Biochemist: What part of the target does this binder cover?

Structural biologist: The target is Stage 0 sporulation protein A homolog from Eubacteriales, a regulator of spore formation. The binder is an antibody Fv that lies across two target helices and reaches a neighbouring strand and loop. That surface mixes greasy patches with charged residues, mostly basic ones. The structures and the outcomes we discuss are all computed, not measured, so every effect on binding is a model's prediction.

Biochemist: Here are the starting sequences, numbered sequentially along each chain.
Target: MRISVLIIEDSIYSADLNVRTLKKTGLEVNHRVVASGKAMLSALHEKKWDLILSDNSMPNFEALRALKLRNSVDKSIPFIIVSEQITSEEVLAAFSSGCDGFVPKKNLPQINNLVKKLLNIP
Starting design, VH and VL: VH: QVQLQQSGPEDVKPGASVKISCKASGYSSTGLVYEWNWVKQSPGKGLEWLAHIYYVGLADYNPSLKSRATLTVDKSSSTVYLELRSLTSEDSSVYYCAREDFRPGFTFMEYWGQGTTVTVSS VL: DIVMTQTPSSLPVSLGDQASISCRSSQSLVDLDGTTFLEWYLQKPGQSPKLLIYKASNRASGVPDRFSGSGSGTDFTLKISRVEAEDLGIYYCFQESHLPYTFGAGTKLELK

Backbone model:
Amino acid sequence: MRISVLIIEDSIYSADLNVRTLKKTGLEVNHRVVASGKAMLSALHEKKWDLILSDNSMPNFEALRALKLRNSVDKSIPFIIVSEQITSEEVLAAFSSGCDGFVPKKNLPQINNLVKKLLNIP
Amino acid sequence: QVQLQQSGPEDVKPGASVKISCKASGYSSTGLVYEWNWVKQSPGKGLEWLAHIYYVGLADYNPSLKSRATLTVDKSSSTVYLELRSLTSEDSSVYYCAREDFRPGFTFMEYWGQGTTVTVSS
Amino acid sequence: DIVMTQTPSSLPVSLGDQASISCRSSQSLVDLDGTTFLEWYLQKPGQSPKLLIYKASNRASGVPDRFSGSGSGTDFTLKISRVEAEDLGIYYCFQESHLPYTFGAGTKLELK
Repeated sequence: MRISVLIIEDSIYSADLNVRTLKKTGLEVNHRVVASGKAMLSALHEKKWDLILSDNSMPNFEALRALKLRNSVDKSIPFIIVSEQITSEEVLAAFSSGCDGFVPKKNLPQINNLVKKLLNIP
Repeated sequence: QVQLQQSGPEDVKPGASVKISCKASGYSSTGLVYEWNWVKQSPGKGLEWLAHIYYVGLADYNPSLKSRATLTVDKSSSTVYLELRSLTSEDSSVYYCAREDFRPGFTFMEYWGQGTTVTVSS
Repeated sequence: DIVMTQTPSSLPVSLGDQASISCRSSQSLVDLDGTTFLEWYLQKPGQSPKLLIYKASNRASGVPDRFSGSGSGTDFTLKISRVEAEDLGIYYCFQESHLPYTFGAGTKLELK
């Protein structure tokens, strides 16, 4: 099964780690990495995406801003935030805004269980 | 075919504030996924990007504004506002609004207002 | 801030000439996905800017095919194969890859 994943991340190393983690599900992963609202909106309008992974620590483009942009285009695209640290207030704000999951960077493989659930993959 | 109509010229004193409007009319195929931009042109000088605001209200500002600007959107009237505070003679310029409507393959400032002249004189 | 350096600042031409305008950015404009948000605008006297080229090489709707954009990374070129009177004005390159977005200083295309 092939999935298209949009990764919102300013580090090529972190993006590669996300992709390698997803591939351990056995899925064929097609991905694109963007680090700005402009690039995100461009990518969202060029093709259909199955999943969005967003880093929370980008200095110029926060995950909550990316989530608001996803909502303006297509709320049905699963949106997972990957974070080093996050407060209860940030988690509450993200879920209030339509976030579909949070995964700590220290427990990155948790992405795979959440992805399988959100995309209905056995 | 969207048309942008800006508010008329402003002649103000140093230290004052000004609020420039830009109203969109006509049909857009993109619906609700767009952003407004503001661009400054000083006499005999080139163009300077000032700020943008997405339809959902997220904004980014050029640091050159030194936090003196605020963009707001009135969705019911399809109008964006640029408020400039603590004006100096260096703010005497023509101010353009421009709108980028997001659609497949197209991500650029497509529609431009006629410009608003602001003159700051002591 | 990314500095956009345009050369030349003034380009005198005769009608029918080929014209070439250079734009160089202080940093690569290629996003992590390979996309380059580099645009060219024309501003005629007394008018608002008008889009000519987007994503470095794509002509906007209604722009004649005598206009072509090329380049990648940090070096970009706008070419006009046969200059017409309606092409006179000031050309600006513009980047939307990195905030704050920045224009070049402009190139004035004018008759000799």

Structural biologist: In the starting model, VH covers target L41, H45, R65, K68, L69 and V73. VL covers D10, R32, V33, A39 and E46. Both chains meet at K38 and S42.

Biochemist: The first round makes two VL replacements, L to I at position 32 and D to N at position 33. What were the old residues doing?

Structural biologist: VL L32 rests against target D10 and V33. VL D33 lies along R32 and shares a backbone-to-backbone hydrogen bond with V33. The pair is predicted to be badly damaging, and the starting design remains the running best. The model finds no placement it trusts, so there are no new contacts to read. Losing the negative charge beside R32 may contribute, but the two replacements can't be separated.

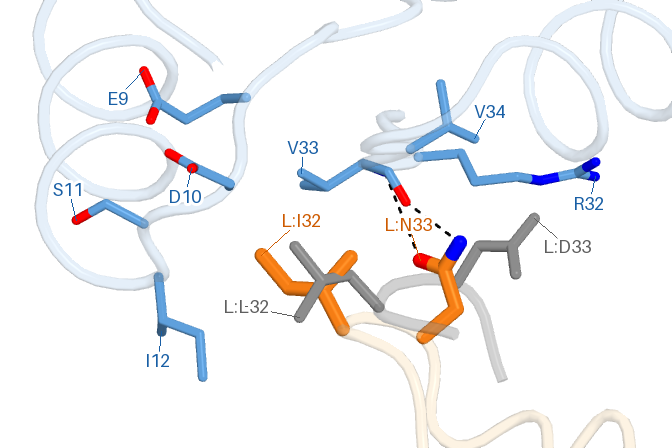
L to I at position 32 and D to N at position 33 of VL, old side chains gray and new ones orange, near target residues D10, R32 and V33 in blue. Dashes in these pictures mark polar contacts in a single prediction; the text counts only contacts that most of the models share.

Biochemist: Now VH position 102, F to Y. The phenylalanine sits against target L41 and H45.

Structural biologist: Predicted affinity is higher, so Y102 joins the running best. The tyrosine keeps both neighbours and also touches S42. A likely reason is that its ring preserves the greasy contact while its hydroxyl suits a more polar spot.

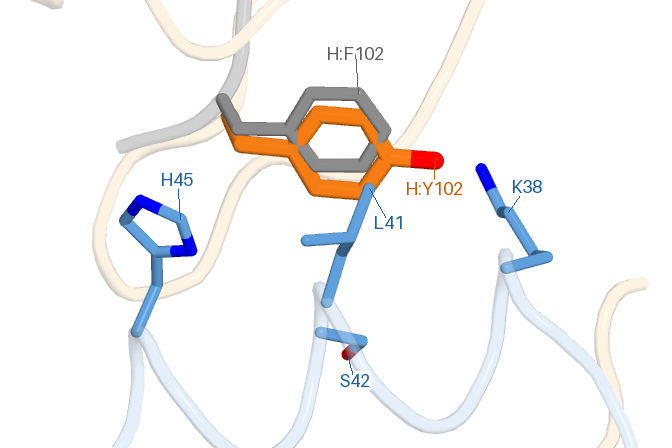
F to Y at VH position 102, with target residues K38, L41, S42 and H45.

Biochemist: With Y102 in place, VH position 108 goes from F to D. Does F108 touch anything?

Structural biologist: Only the edge of target K38. This replacement is predicted to be tolerated, with essentially no change, and the running best stays as it was. D108 meets K38 just as lightly, and VL K55 picks up a hydrogen bond to S42. The side chain probably matters little because it hardly meets the target.

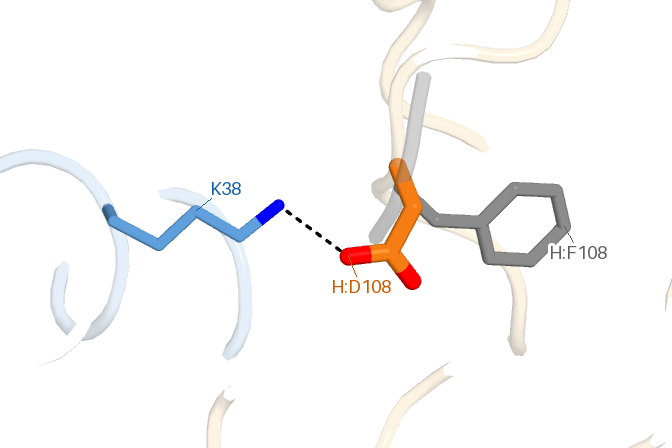
F to D at VH position 108, with target residue K38.

Biochemist: Back to VH position 102, this time Y to I. The tyrosine is the one touching L41, S42 and H45.

Structural biologist: The predicted effect is strongly negative, and Y102 stays. The modelled complex no longer settles reliably. Isoleucine is greasy but has neither an aromatic ring nor a hydroxyl, which probably leaves this spot poorly filled.

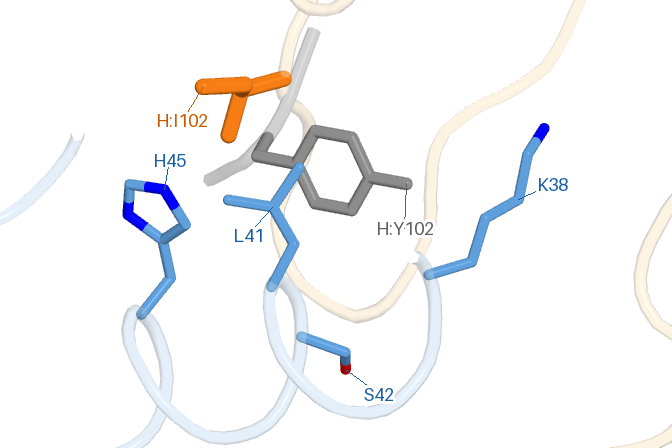
Y to I at VH position 102, with target residues K38, L41, S42 and H45.

Biochemist: Two VL replacements come together here: L to T at position 32 and K to R at position 55. L32 touches D10 and V33, and K55 forms a salt bridge with target E46.

Structural biologist: The double replacement ranks lower, and neither change is kept. T32 makes a hydrogen bond to the backbone of V33 but loses D10. R55 keeps the positive charge, yet has no lasting contact with the target. The lost salt bridge is a plausible cost, though VL F37 also leaves S42 and the VH T107 backbone gives up its hydrogen bond to K38.

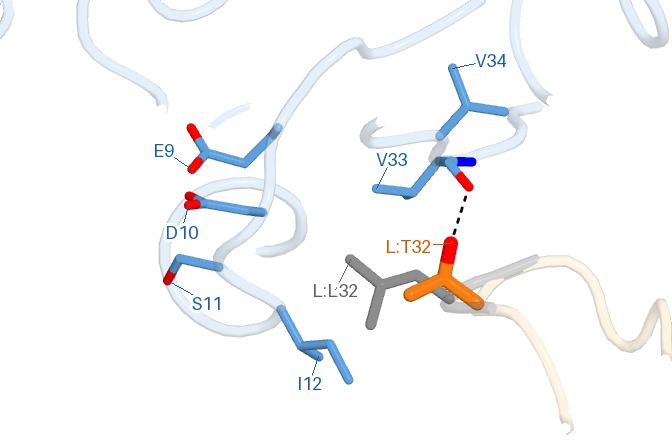
L to T at VL position 32, with target residues D10, I12 and V33.

Biochemist: Next, tryptophan replaces tyrosine at both VH 54 and VH 102. Y54 lies against target L41 and L69, and Y102 against L41, S42 and H45.

Structural biologist: Together they are expected to hurt badly, so both tyrosines remain. The model loses its dependable placement. Tryptophan is aromatic too, so extra bulk is the likelier problem, but this round can't say at which position.

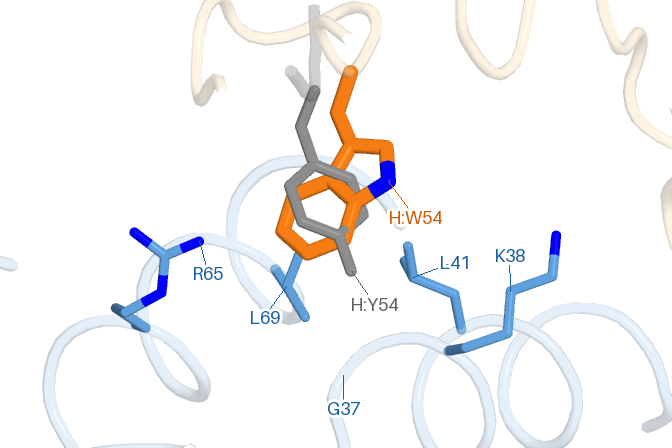
Y to W at VH position 54, with target residues G37, K38, L41, R65 and L69.

Biochemist: What about swapping the lengths of two VL acids, D to E at position 33 and E to D at position 96? D33 touches R32 and bonds to V33 through the backbone, while E96 forms a salt bridge with K38.

Structural biologist: Predicted affinity is lower, and the running best is unchanged. Both acids keep their target partners: E33 still touches R32 and now reaches the V33 backbone with its side chain, and D96 keeps its salt bridge. Yet the whole pose shifts, and VH Y102 leaves H45. Keeping the charge is apparently not enough, and side-chain length may matter at one or both positions.

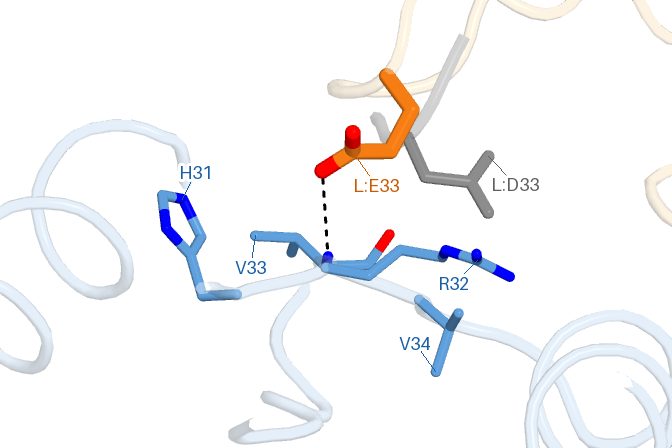
D to E at VL position 33, with target residues H31, R32, V33 and V34.

Biochemist: Another round pairs Y to I at VH 102 with F to V at VL 37. F37 rests on target K38, A39 and S42.

Structural biologist: The pair is predicted to be damaging, and neither replacement is carried forward. I102 only grazes K38, L41 and S42, and V37 has no steady partner. The binder moves, and VH Y54 trades L69 for K38. Losing two aromatic rings from this surface is a reasonable explanation, with the blame unassigned between them.

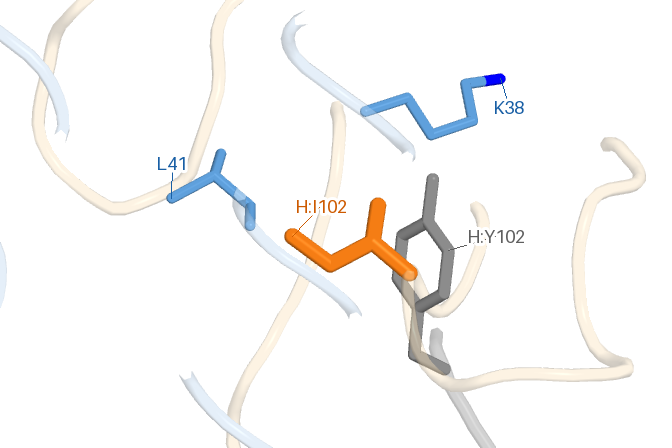
Y to I at VH position 102, with the old binder laid onto the new pose and target residues K38 and L41.

Biochemist: VH position 60 goes from D to W. The aspartate forms a salt bridge with target R65.

Structural biologist: This one ranks far lower, so D60 stays. No reliable arrangement of the complex comes out. Tryptophan removes the charge that pairs with R65 and adds a great deal of bulk, and either could be responsible.

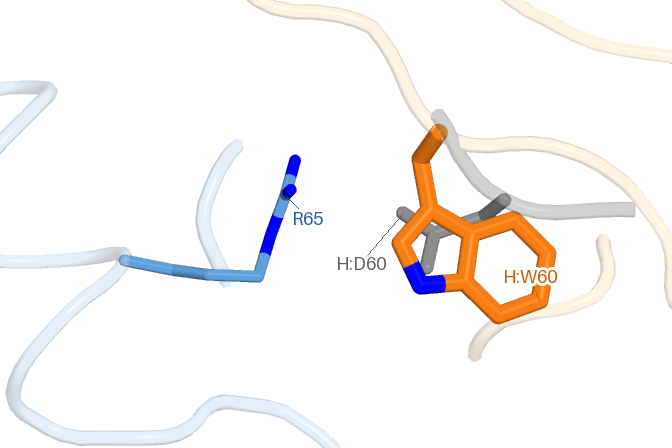
D to W at VH position 60, with target residue R65.

Biochemist: And Y to E at VH position 54, where the tyrosine covers L41 and L69?

Structural biologist: It is predicted to be severely damaging, and Y54 is retained. Again the model can't place the binder with confidence. A charged side chain facing two leucines is a poor match, which probably accounts for much of the loss.

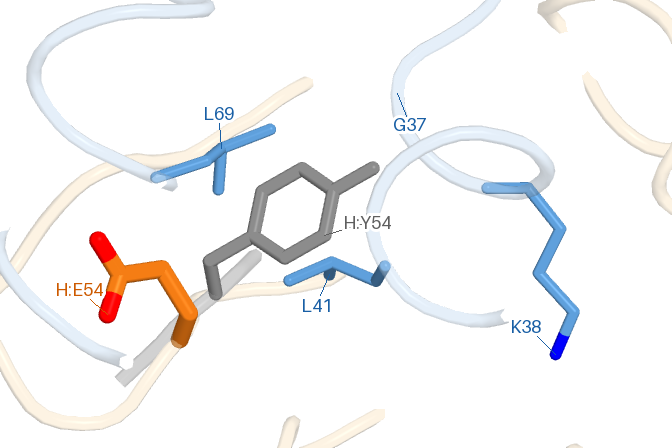
Y to E at VH position 54, with target residues G37, K38, L41 and L69.

Biochemist: Now T to W at VH position 107. In the running best, the threonine's backbone makes a hydrogen bond to target K38.

Structural biologist: Predicted affinity is much lower, despite more side-chain contact, and T107 remains. W107 spreads over K38, L41 and S42, but the backbone hydrogen bond is gone. VH V33 loses V73, VH L58 loses K68 and VL D33 loses R32. The likely reading is that the large side chain disturbs its surroundings.

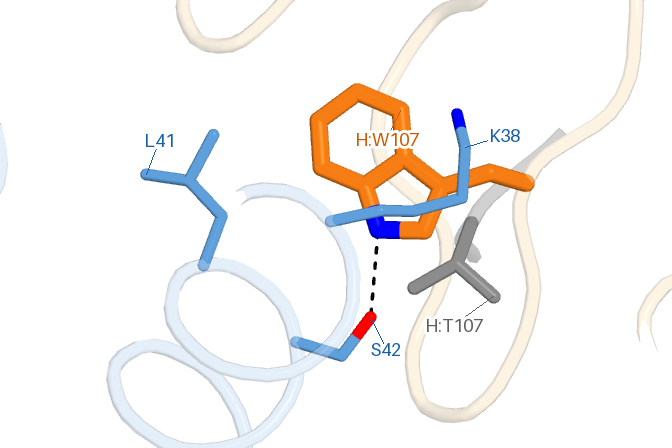
T to W at VH position 107, with target residues K38, L41 and S42.

Biochemist: Two replacements again: L to G at VH 58, and F to Y at VL 37. L58 lies against R65, K68 and L69, while F37 covers K38, A39 and S42.

Structural biologist: They are expected to hurt a great deal, and the running best holds. There is no trustworthy pose to inspect. Glycine removes the whole greasy side chain at 58, a probable cost, but the effect of Y37 can't be judged separately.

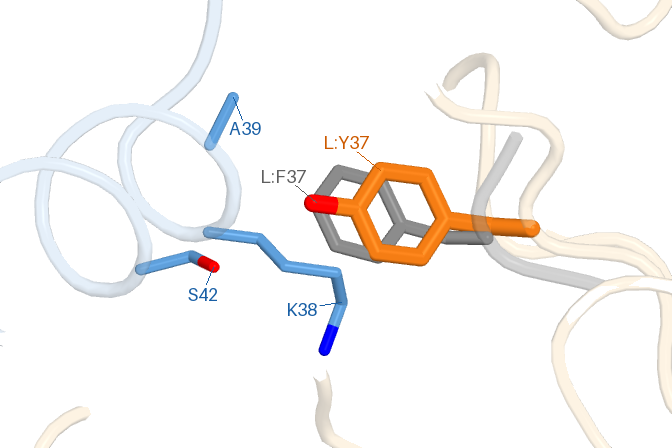
F to Y at VL position 37, with target residues K38, A39 and S42.

Biochemist: VL position 96 changes from E to Q. The glutamate touches K38 and forms a salt bridge with it.

Structural biologist: The predicted effect is neutral, so E96 stays in the running best. Q96 remains against K38 and replaces the salt bridge with a hydrogen bond. A polar side chain of similar size seems to serve here without the charge.

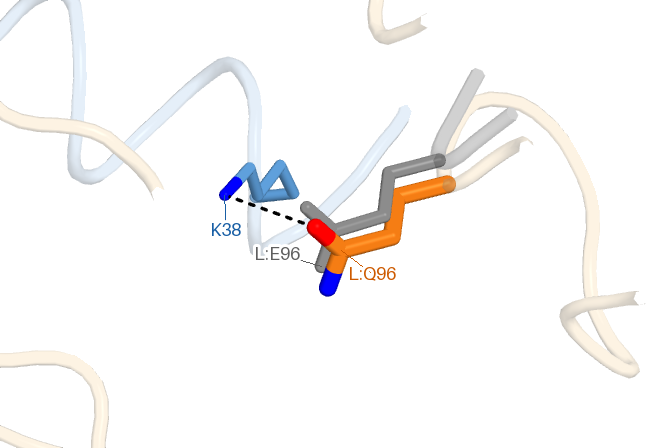
E to Q at VL position 96, with target residue K38.

Biochemist: Here VH takes V to T at position 33 and Y to H at position 55. V33 touches target H45 and V73, and Y55 has no steady contact.

Structural biologist: The pair is predicted to be advantageous, and both replacements enter the running best alongside Y102. T33 keeps H45 but gives up V73. H55 gains contact with S72 and a hydrogen bond to it. That new polar contact may help, though T33 could share the credit.

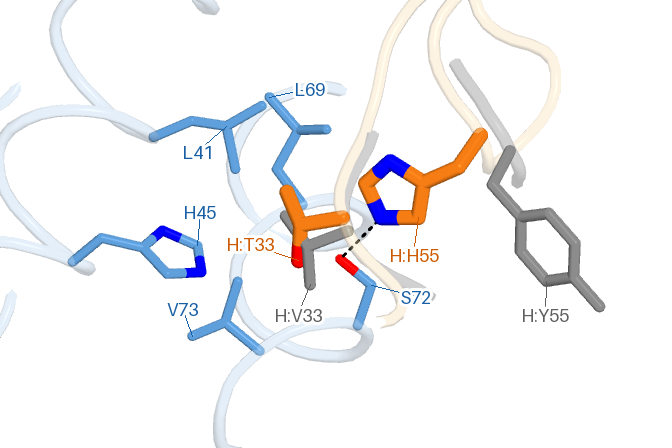
V to T at position 33 and Y to H at position 55 of VH, with target residues L41, H45, L69, S72 and V73.

Biochemist: Building on T33, H55 and Y102, VH position 100 goes from E to I. The glutamate has a salt bridge with K38.

Structural biologist: The replacement ranks higher, and I100 is carried forward. It gives up the salt bridge and only brushes K38, while VH H55 now also touches L41. These contacts don't clearly explain the gain.

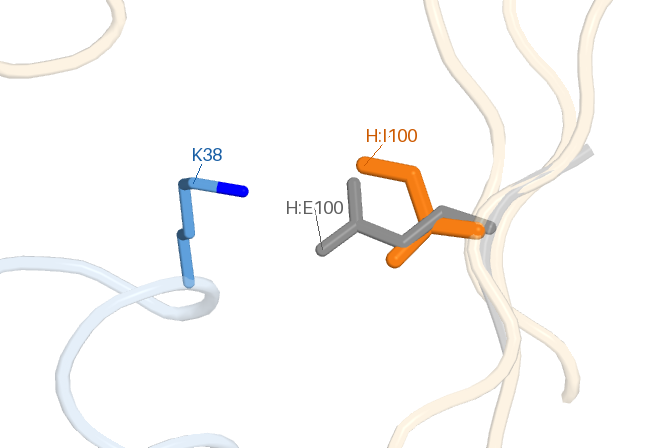
E to I at VH position 100, with target residue K38.

Biochemist: What of S to F at VH position 29, a residue with no steady target contact?

Structural biologist: It is predicted to be strongly damaging, so S29 stays. F29 doesn't contact the target either. Elsewhere, H55 leaves L41 and the T107 backbone loses its hydrogen bond to K38, while VH F106 reaches E46. The contacts show a disturbed interface but not how position 29 causes it.

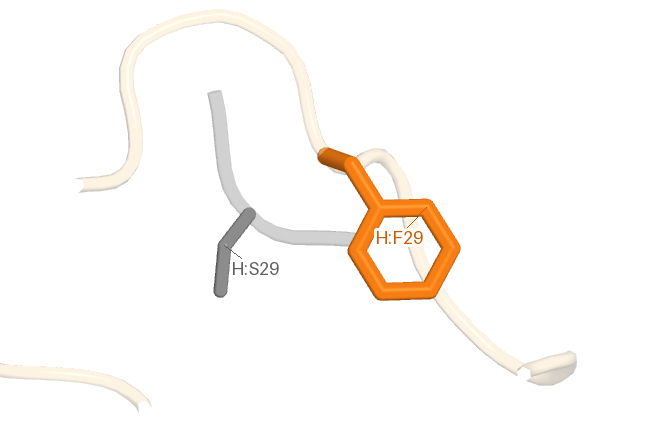
S to F at VH position 29, with the old binder laid onto the new pose; no target residue is close enough to be drawn.

Biochemist: VH then takes R to N at position 103 and T to D at position 107. R103 skims H45, and T107 touches S42 and holds K38 through its backbone.

Structural biologist: Predicted affinity is far lower, and neither replacement is kept. N103 still skims H45. D107 loses both of the threonine's contacts and sits near target E46, another negative charge. That repulsion is a likely contributor, though N103 isn't tested alone.

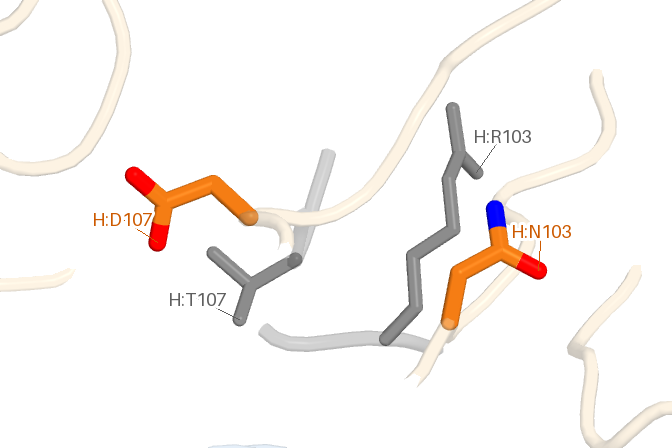
T to D at position 107 and R to N at position 103 of VH, with the old binder laid onto the new pose; no target residue is close enough to be drawn.

Biochemist: So which design finishes on top?

Structural biologist: The one with four VH replacements, T33, H55, I100 and Y102, and an unchanged VL. It is predicted to bind far better than the start.
Final design, VH and VL: VH: QVQLQQSGPEDVKPGASVKISCKASGYSSTGLTYEWNWVKQSPGKGLEWLAHIYHVGLADYNPSLKSRATLTVDKSSSTVYLELRSLTSEDSSVYYCARIDYRPGFTFMEYWGQGTTVTVSS VL: DIVMTQTPSSLPVSLGDQASISCRSSQSLVDLDGTTFLEWYLQKPGQSPKLLIYKASNRASGVPDRFSGSGSGTDFTLKISRVEAEDLGIYYCFQESHLPYTFGAGTKLELK

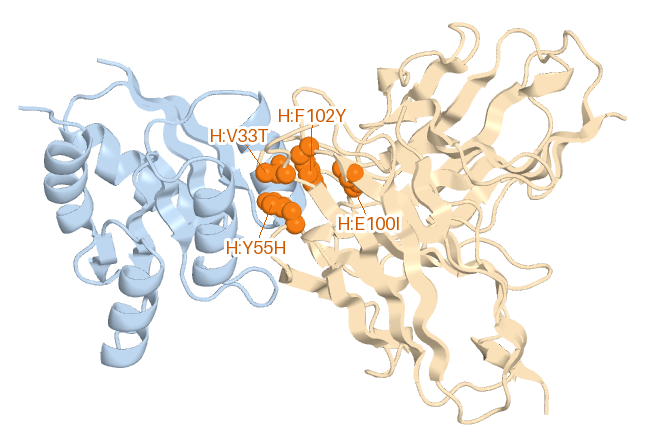
The whole final complex, target pale blue and binder pale orange, with the side chains that differ from the start as orange spheres.

Biochemist: What does this target want from a binder?

Structural biologist: On VH, the predictions favor tyrosine at 54, against L41 and L69, and at 102, against K38, L41 and H45. Glutamate at 54 and isoleucine at 102 each fail alone in the model, and tryptophan at both fails as a pair. Aspartate at 60 answers R65, and leucine at 58 covers R65, K68 and L69, although its only replacement was tested with another change.

Biochemist: And the rest of VH?

Structural biologist: A small, uncharged residue looks best at 107, whose backbone holds K38. Threonine at 33 and histidine at 55 are favored as a pair, facing H45 and S72. Isoleucine is favored at 100 for reasons the contacts leave open. Position 108 tolerates a change, while phenylalanine at 29 is best avoided, even without target contact.

Biochemist: What should VL supply?

Structural biologist: Leucine at 32 for D10, I12 and V33, aspartate at 33 for R32, phenylalanine at 37 for K38 and A39, and lysine at 55 for E46. Every replacement at those four was tested alongside another, so that advice is tentative. At 96, glutamate or glutamine suits K38. Overall, the predictions favor aromatic rings over the greasy helix patch and acids facing R32 and R65. They warn against added bulk at VH 60 and 107, and against negative charge at VH 54 and probably near E46.